The target is a nuclear transport factor 2 family protein from Flavobacteriales.

Target sequence: MANNTLELFYTHLKNLDAEALIELYHPDALFEDPAFGRLKGERIKNMWRMLLDPTNNSQLSISYSNVICDGITGTASWEANYIFTVTGRKICNKITSTFELKDGLIIKHDDKFELYKWAKQALGLTGYLVGWTKFFQQNLQGKTHYKLDKFEEKLNG

Starting minibinder sequence: MIRLNPEERRVLREILRELRRIHREFRDEISEEEFEILLRFVTRFFLAQVRRFRRRGGRHLSGEEIRELRRFYRRAFERLEREYFDDDN

Backbone model:
Amino acid sequence: MANNTLELFYTHLKNLDAEALIELYHPDALFEDPAFGRLKGERIKNMWRMLLDPTNNSQLSISYSNVICDGITGTASWEANYIFTVTGRKICNKITSTFELKDGLIIKHDDKFELYKWAKQALGLTGYLVGWTKFFQQNLQGKTHYKLDKFEEKLNG
Amino acid sequence: MIRLNPEERRVLREILRELRRIHREFRDEISEEEFEILLRFVTRFFLAQVRRFRRRGGRHLSGEEIRELRRFYRRAFERLEREYFDDDN
């Protein structure tokens, strides 16, 4: 059988098709990255809905490579290019993903990227000043969760 | 709105004074607009740090927390100068 879940994932991600992408997650999935910290289940799906929503992204372009999956675990490399609307600065964020699958669905998804490099791109001088710090990461995670909470309120309203 | 006591305000003034020194030294590399954004961000960031410390039980930072903030910004300014400005003038 072709182990194509991850190929489909990045195809949908590149096409910015959140509704197709989120169907690839197991209901009990766990996600982690530096900006959002840990997310579970439905919040993962809402994160992707928010990030891929045309009204919430600016010139978002996705590329990916080295998608490898043996049906149980997988890895990939990918890159997001966009405008960070808060500052108008261009971001090129390079991510390494690792996955675990259960019944052909993503049950664990870890994204790794250099948060300090992201902060320098996104914030310039302020990124250089504080972006290397644990406090910055924690503050960012608070802001991303707040934004996600507000997005979810609109979905349920 | 968070209210700072005199010592907490002094730390903030020290931070902003150092930012102004850096701006003067590297004036050709930092526009006035960029500097104003930096000042606002650092001020808000400092206030967030103060709020976080105060959640542990005080209206004011302790002397050790003040020293911790001073060390934090000293390291931050050293890193900024080394990584942003020190790359081979």

All structures and binding effects described here are computed, not measured.

## Round 1

F41W+F77S replaces binder F41, which contacts target L123, T126 and V130, and binder F77, which contacts target L129. The variant is predicted to bind more weakly than the starting design, which remains the reference. No reliable pose emerges; the larger indole may fit poorly, or serine may leave target L129 uncovered.

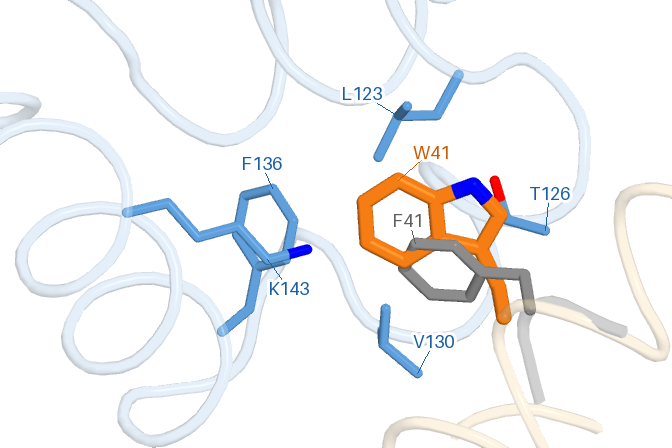
F41W overlaid on the reference pose near target L123, T126 and V130, with the old side chain gray, the new orange and target residues blue. Only one of the repeated predictions is pictured each time, with dashes for its possible hydrogen bonds; only those that persist from model to model count as bonds in the text.

## Round 2

F45H+E83A changes binder F45, lying against target V130, F135 and F136, and binder E83, which hydrogen-bonds to target Y116 and touches Y128. The pair yields a looser predicted binder. Its placement is uncertain, and either the more polar ring or the lost hydrogen bond could be responsible.

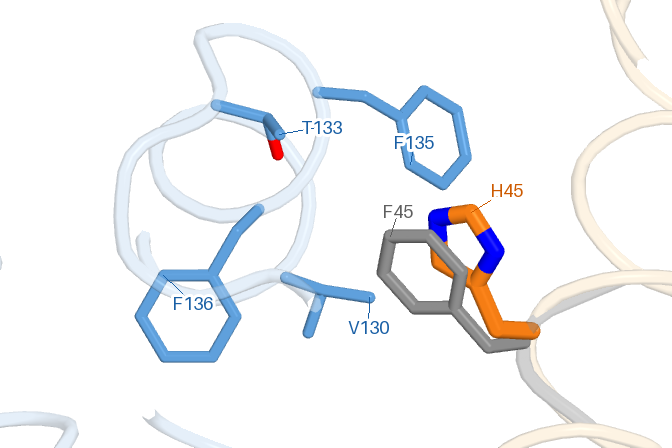
F45H overlaid on the reference pose near target V130, F135 and F136.

## Round 3

L38F+Q49L alters binder L38, touching target L125 and T126, and binder Q49, touching target F135. Modelling indicates a weaker interface. No dependable contacts explain the result, although both replacements are hydrophobic.

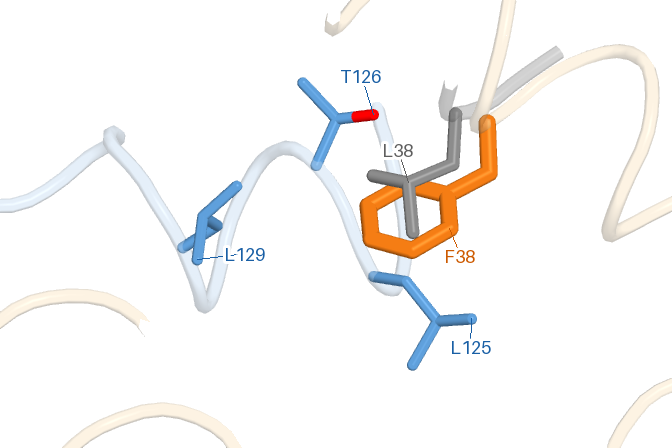
L38F beside target L125, T126 and L129.

## Round 4

R44A+F45Y changes binder R44, near the like-charged target K143, and binder F45, against target V130, F135 and F136. The binder's computed hold is stronger, and the variant becomes the reference.

The pose shifts, with binder A44 and Y45 both resting on target F135. Binder F26 reaches target L125, while binder E34 gains a salt bridge to target R89 and a backbone hydrogen bond to T126. Binder L38, F41 and Q49 lose target L125, T126 and F135, respectively. Relief of charge repulsion may contribute, but neither mutation is tested alone.

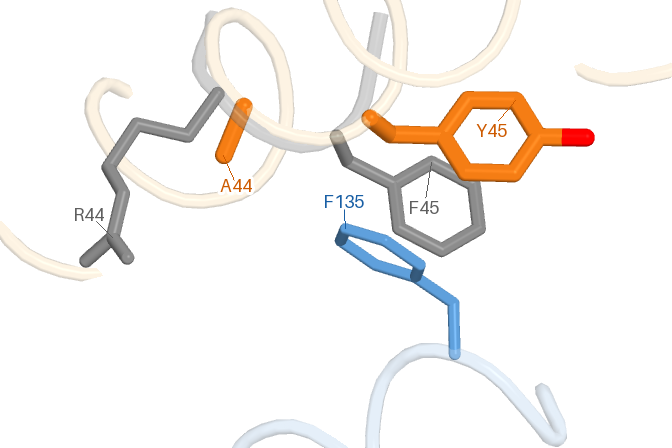
R44A+F45Y at target F135, with the old binder overlaid on the new pose.

## Round 5

F41M+Q49S replaces binder F41, now against target V130, F135 and F136, and binder Q49, which has no stable contact. With both in place, the binder is expected to bind much worse. The pose is unresolved; flexible methionine may substitute poorly for a flat ring among the target's phenylalanines.

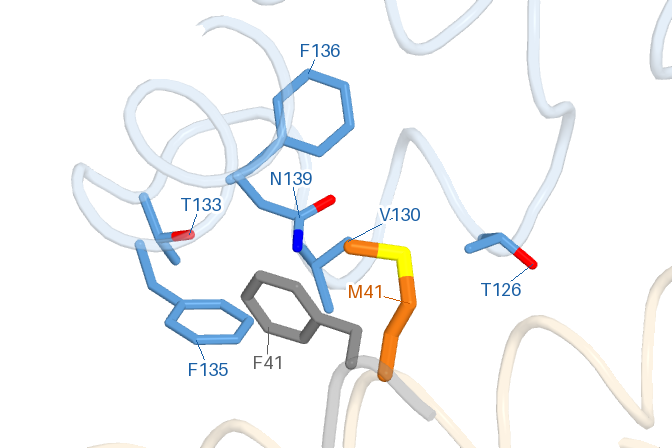
F41M near target V130, F135 and F136.

## Round 6

I37K+Y45Q changes binder I37 and Y45, which contact target L123 and F135, respectively. The variant is predicted to bind far more weakly than the reference. It cannot be placed reliably, plausibly because both mutations bring polar groups to nonpolar surfaces.

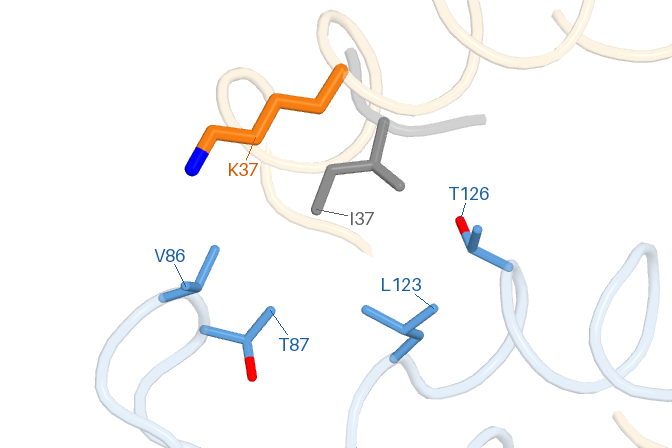
I37K overlaid on the reference pose near target V86, T87, L123 and T126.

## Round 7

I37L+Y45Q alters the same contacts with target L123 and F135, this time keeping binder position 37 aliphatic. The pair yields a far looser predicted binder than the reference. The pose is again uncertain. The shared Y45Q suggests that the ring matters, although both replacements of binder I37 could also be harmful.

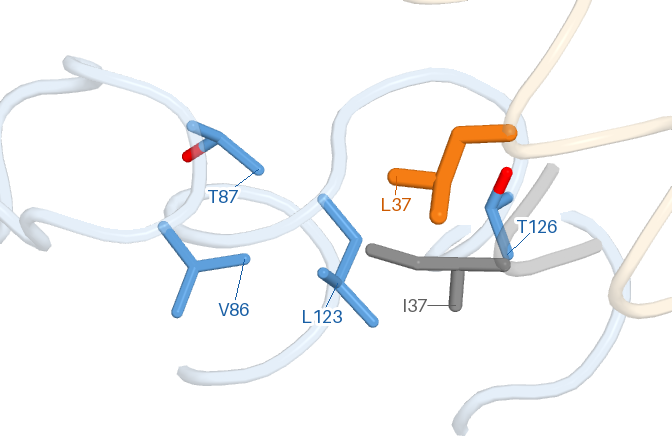
I37L near target V86, T87, L123 and T126.

## Round 8

F26L+A76V changes binder F26 and A76, which rest on target L125 and L129, respectively. The modelled interface is greatly weakened. Both new residues only graze those partners. Binder R79 gains a hydrogen bond to target Y116, but binder E83 loses its contacts there and binder L80 leaves target Y128. Poorer packing along the target's leucines is a possible cause.

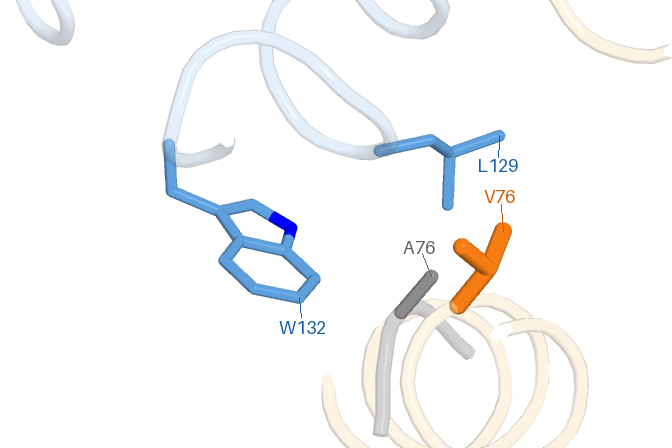
A76V beside target L129 and W132.

## Round 9

F41Y+R79Y replaces binder F41, against target V130, F135 and F136, and binder R79, against target Y116 and W132. The computed hold is much weaker. No trustworthy pose results; burying a hydroxyl at binder position 41 may be costly, or a rigid ring may not suit position 79.

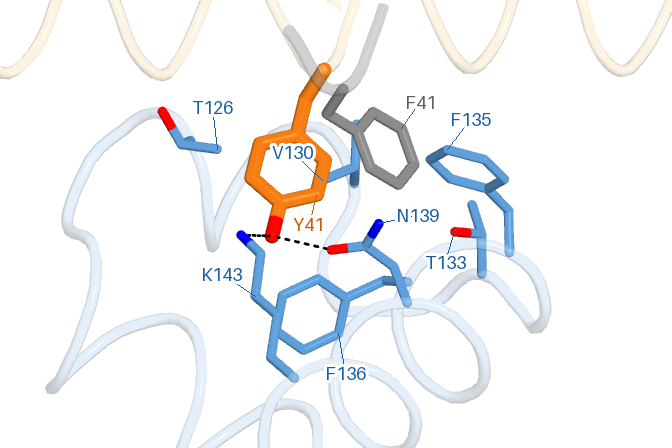
F41Y near target V130, T133, F135 and F136.

## Round 10

E34L+L38S changes binder E34, which touches target T87, pairs with R89 and makes a backbone hydrogen bond to T126, and binder L38, which contacts target T126 and L129. The binder is expected to bind much worse. Its pose is undetermined, but losing the salt bridge and losing leucine packing are both plausible causes.

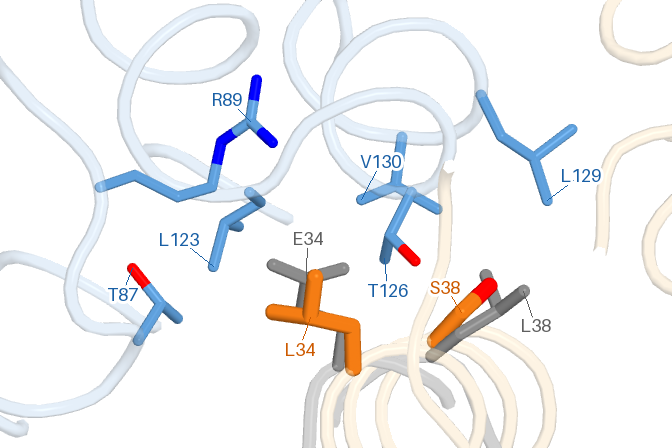
E34L+L38S near target T87, R89, T126 and L129.

## Round 11

I22V+A76L alters binder I22, which only brushes target L125, and binder A76, on target L129. The variant is predicted to bind more strongly and becomes the reference.

Binder V22 makes no persistent contact, whereas L76 spans target L129 and V130. Binder I37 gains target T126, and binder R79 replaces E83 as the hydrogen-bond partner of target Y116. Binder I30 and L80 lose target L125 and Y128, respectively. Leucine may reach nonpolar surface that alanine and the short, branched valine cannot, though its effect is not isolated.

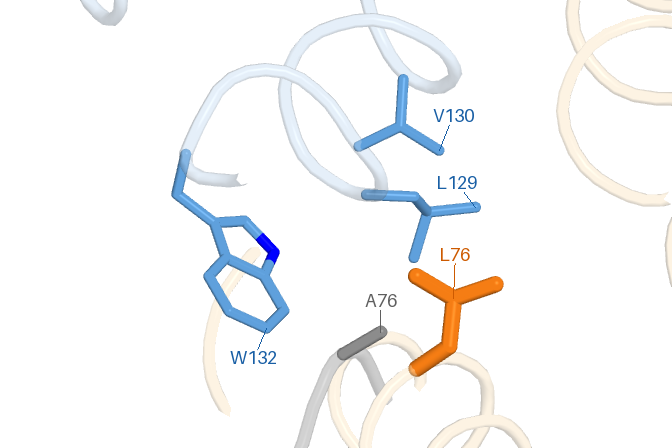
A76L beside target L129, V130 and W132.

## Round 12

E34D+F41V shortens binder E34, engaged with target T87, R89 and T126, and binder F41, against target V130, T133, F135 and F136. The pair yields a far looser predicted binder. No clear pose is found; aspartate may fall short of target R89, and valine probably fills less of the ring's site.

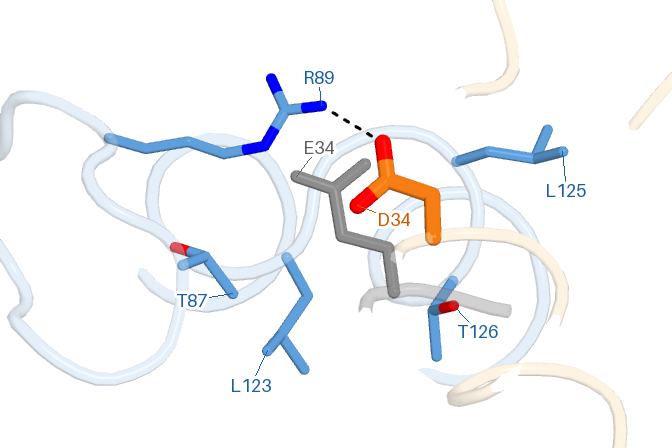
E34D near target T87, R89 and T126.

## Round 13

V22I+I37L reverts binder V22, which lacks a stable contact, and changes binder I37, on target L123 and T126. Modelling indicates a weaker interface. Binder I22 makes no lasting contact, and L37 only skims target V86, T87, L123 and T126. Isoleucine's shape may fit position 37 better, although an indirect effect of the reversion remains possible.

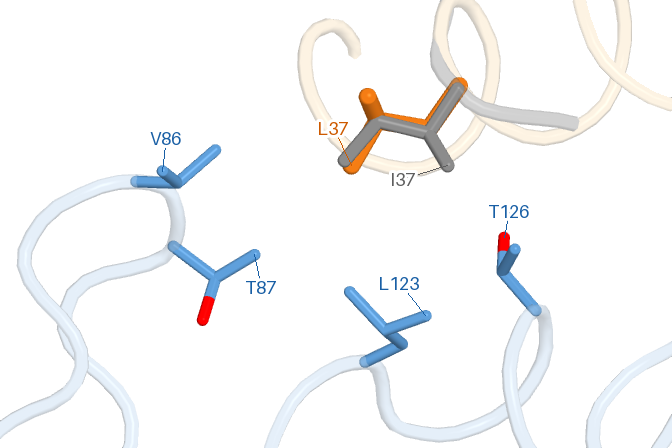
I37L beside target V86, T87, L123 and T126.

## Round 14

F41M+Y45A replaces binder F41, against target V130, T133, F135 and F136, and binder Y45, on target F135. The computed hold is much weaker. The binder has no reliable placement, consistent with this patch needing at least one of the two rings.

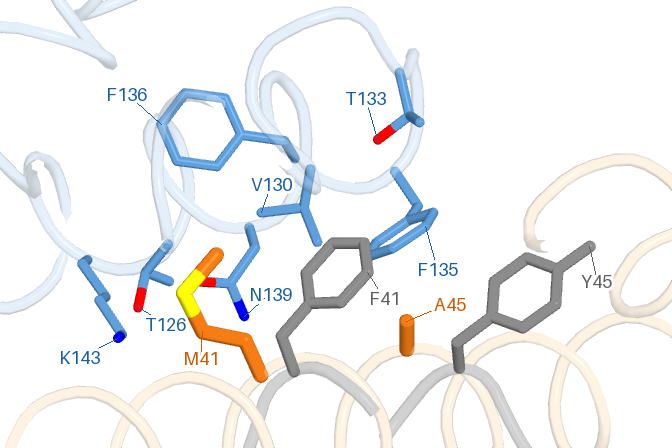
F41M+Y45A near target V130, T133, F135 and F136.

## Round 15

L80G+Y84F changes binder L80, on target L125 and L129, and binder Y84, which contacts target L125 and Y128 and makes a backbone hydrogen bond to the latter. With both in place, the binder is expected to bind better and becomes the reference.

Binder G80 has only marginal contact with target Y128 and L129, while binder F84 retains the packing without the hydrogen bond. Binder E83 regains packing and a hydrogen bond with target Y116, and binder D87 hydrogen-bonds to target Y128. Reduced bulk may let the end of the third helix settle more favorably, but the two mutations cannot be separated.

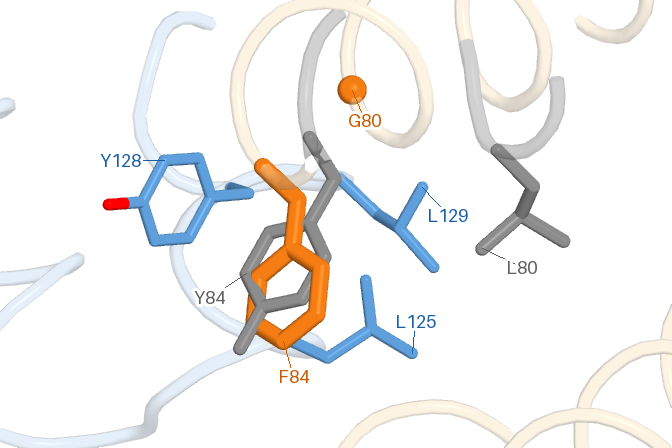
L80G+Y84F beside target L125, Y128 and L129.

## Final design

The best design carries I22V+R44A+F45Y+A76L+L80G+Y84F and is predicted to bind far better than the start, with a confidently modelled interface.

Final sequence: MIRLNPEERRVLREILRELRRVHREFRDEISEEEFEILLRFVTAYFLAQVRRFRRRGGRHLSGEEIRELRRFYRRLFERGEREFFDDDN

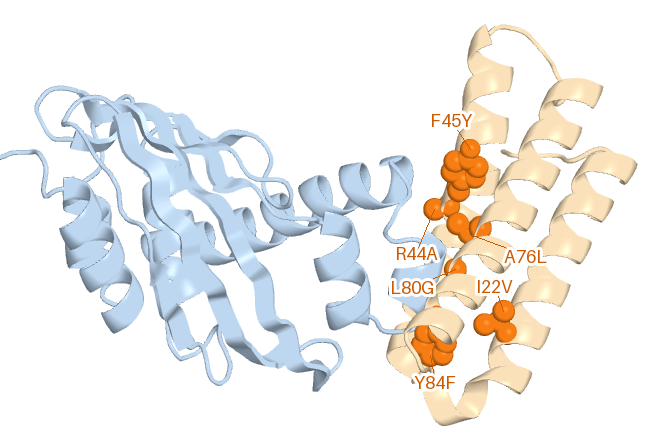
The final complex, with the target pale blue, the binder pale orange and side chains differing from the start as orange spheres.

The predictions favor nonpolar coverage of the target from L123 to F136. On the binder's second helix, this means phenylalanine at 41 against target V130, T133, F135 and F136, with an aromatic residue at binder position 45 and small residues at 44 and 48 around target F135. Binder I37, L38 and L76 supply aliphatic packing on target T126, L129 and W132, while binder F26 and F84 lay rings on target L125.

At the edges, the predictions favor acidic side chains: binder E34 with target R89, binder E83 with target Y116, and binder D87 with target K120 and Y128. Glycine is accommodated at binder position 80 alongside F84. The predictions argue against replacing binder F41 or I37, removing the ring at 45, shortening or neutralizing E34, and possibly placing positive charge near target K143. Because every round pairs two mutations, these single-position preferences remain inferences.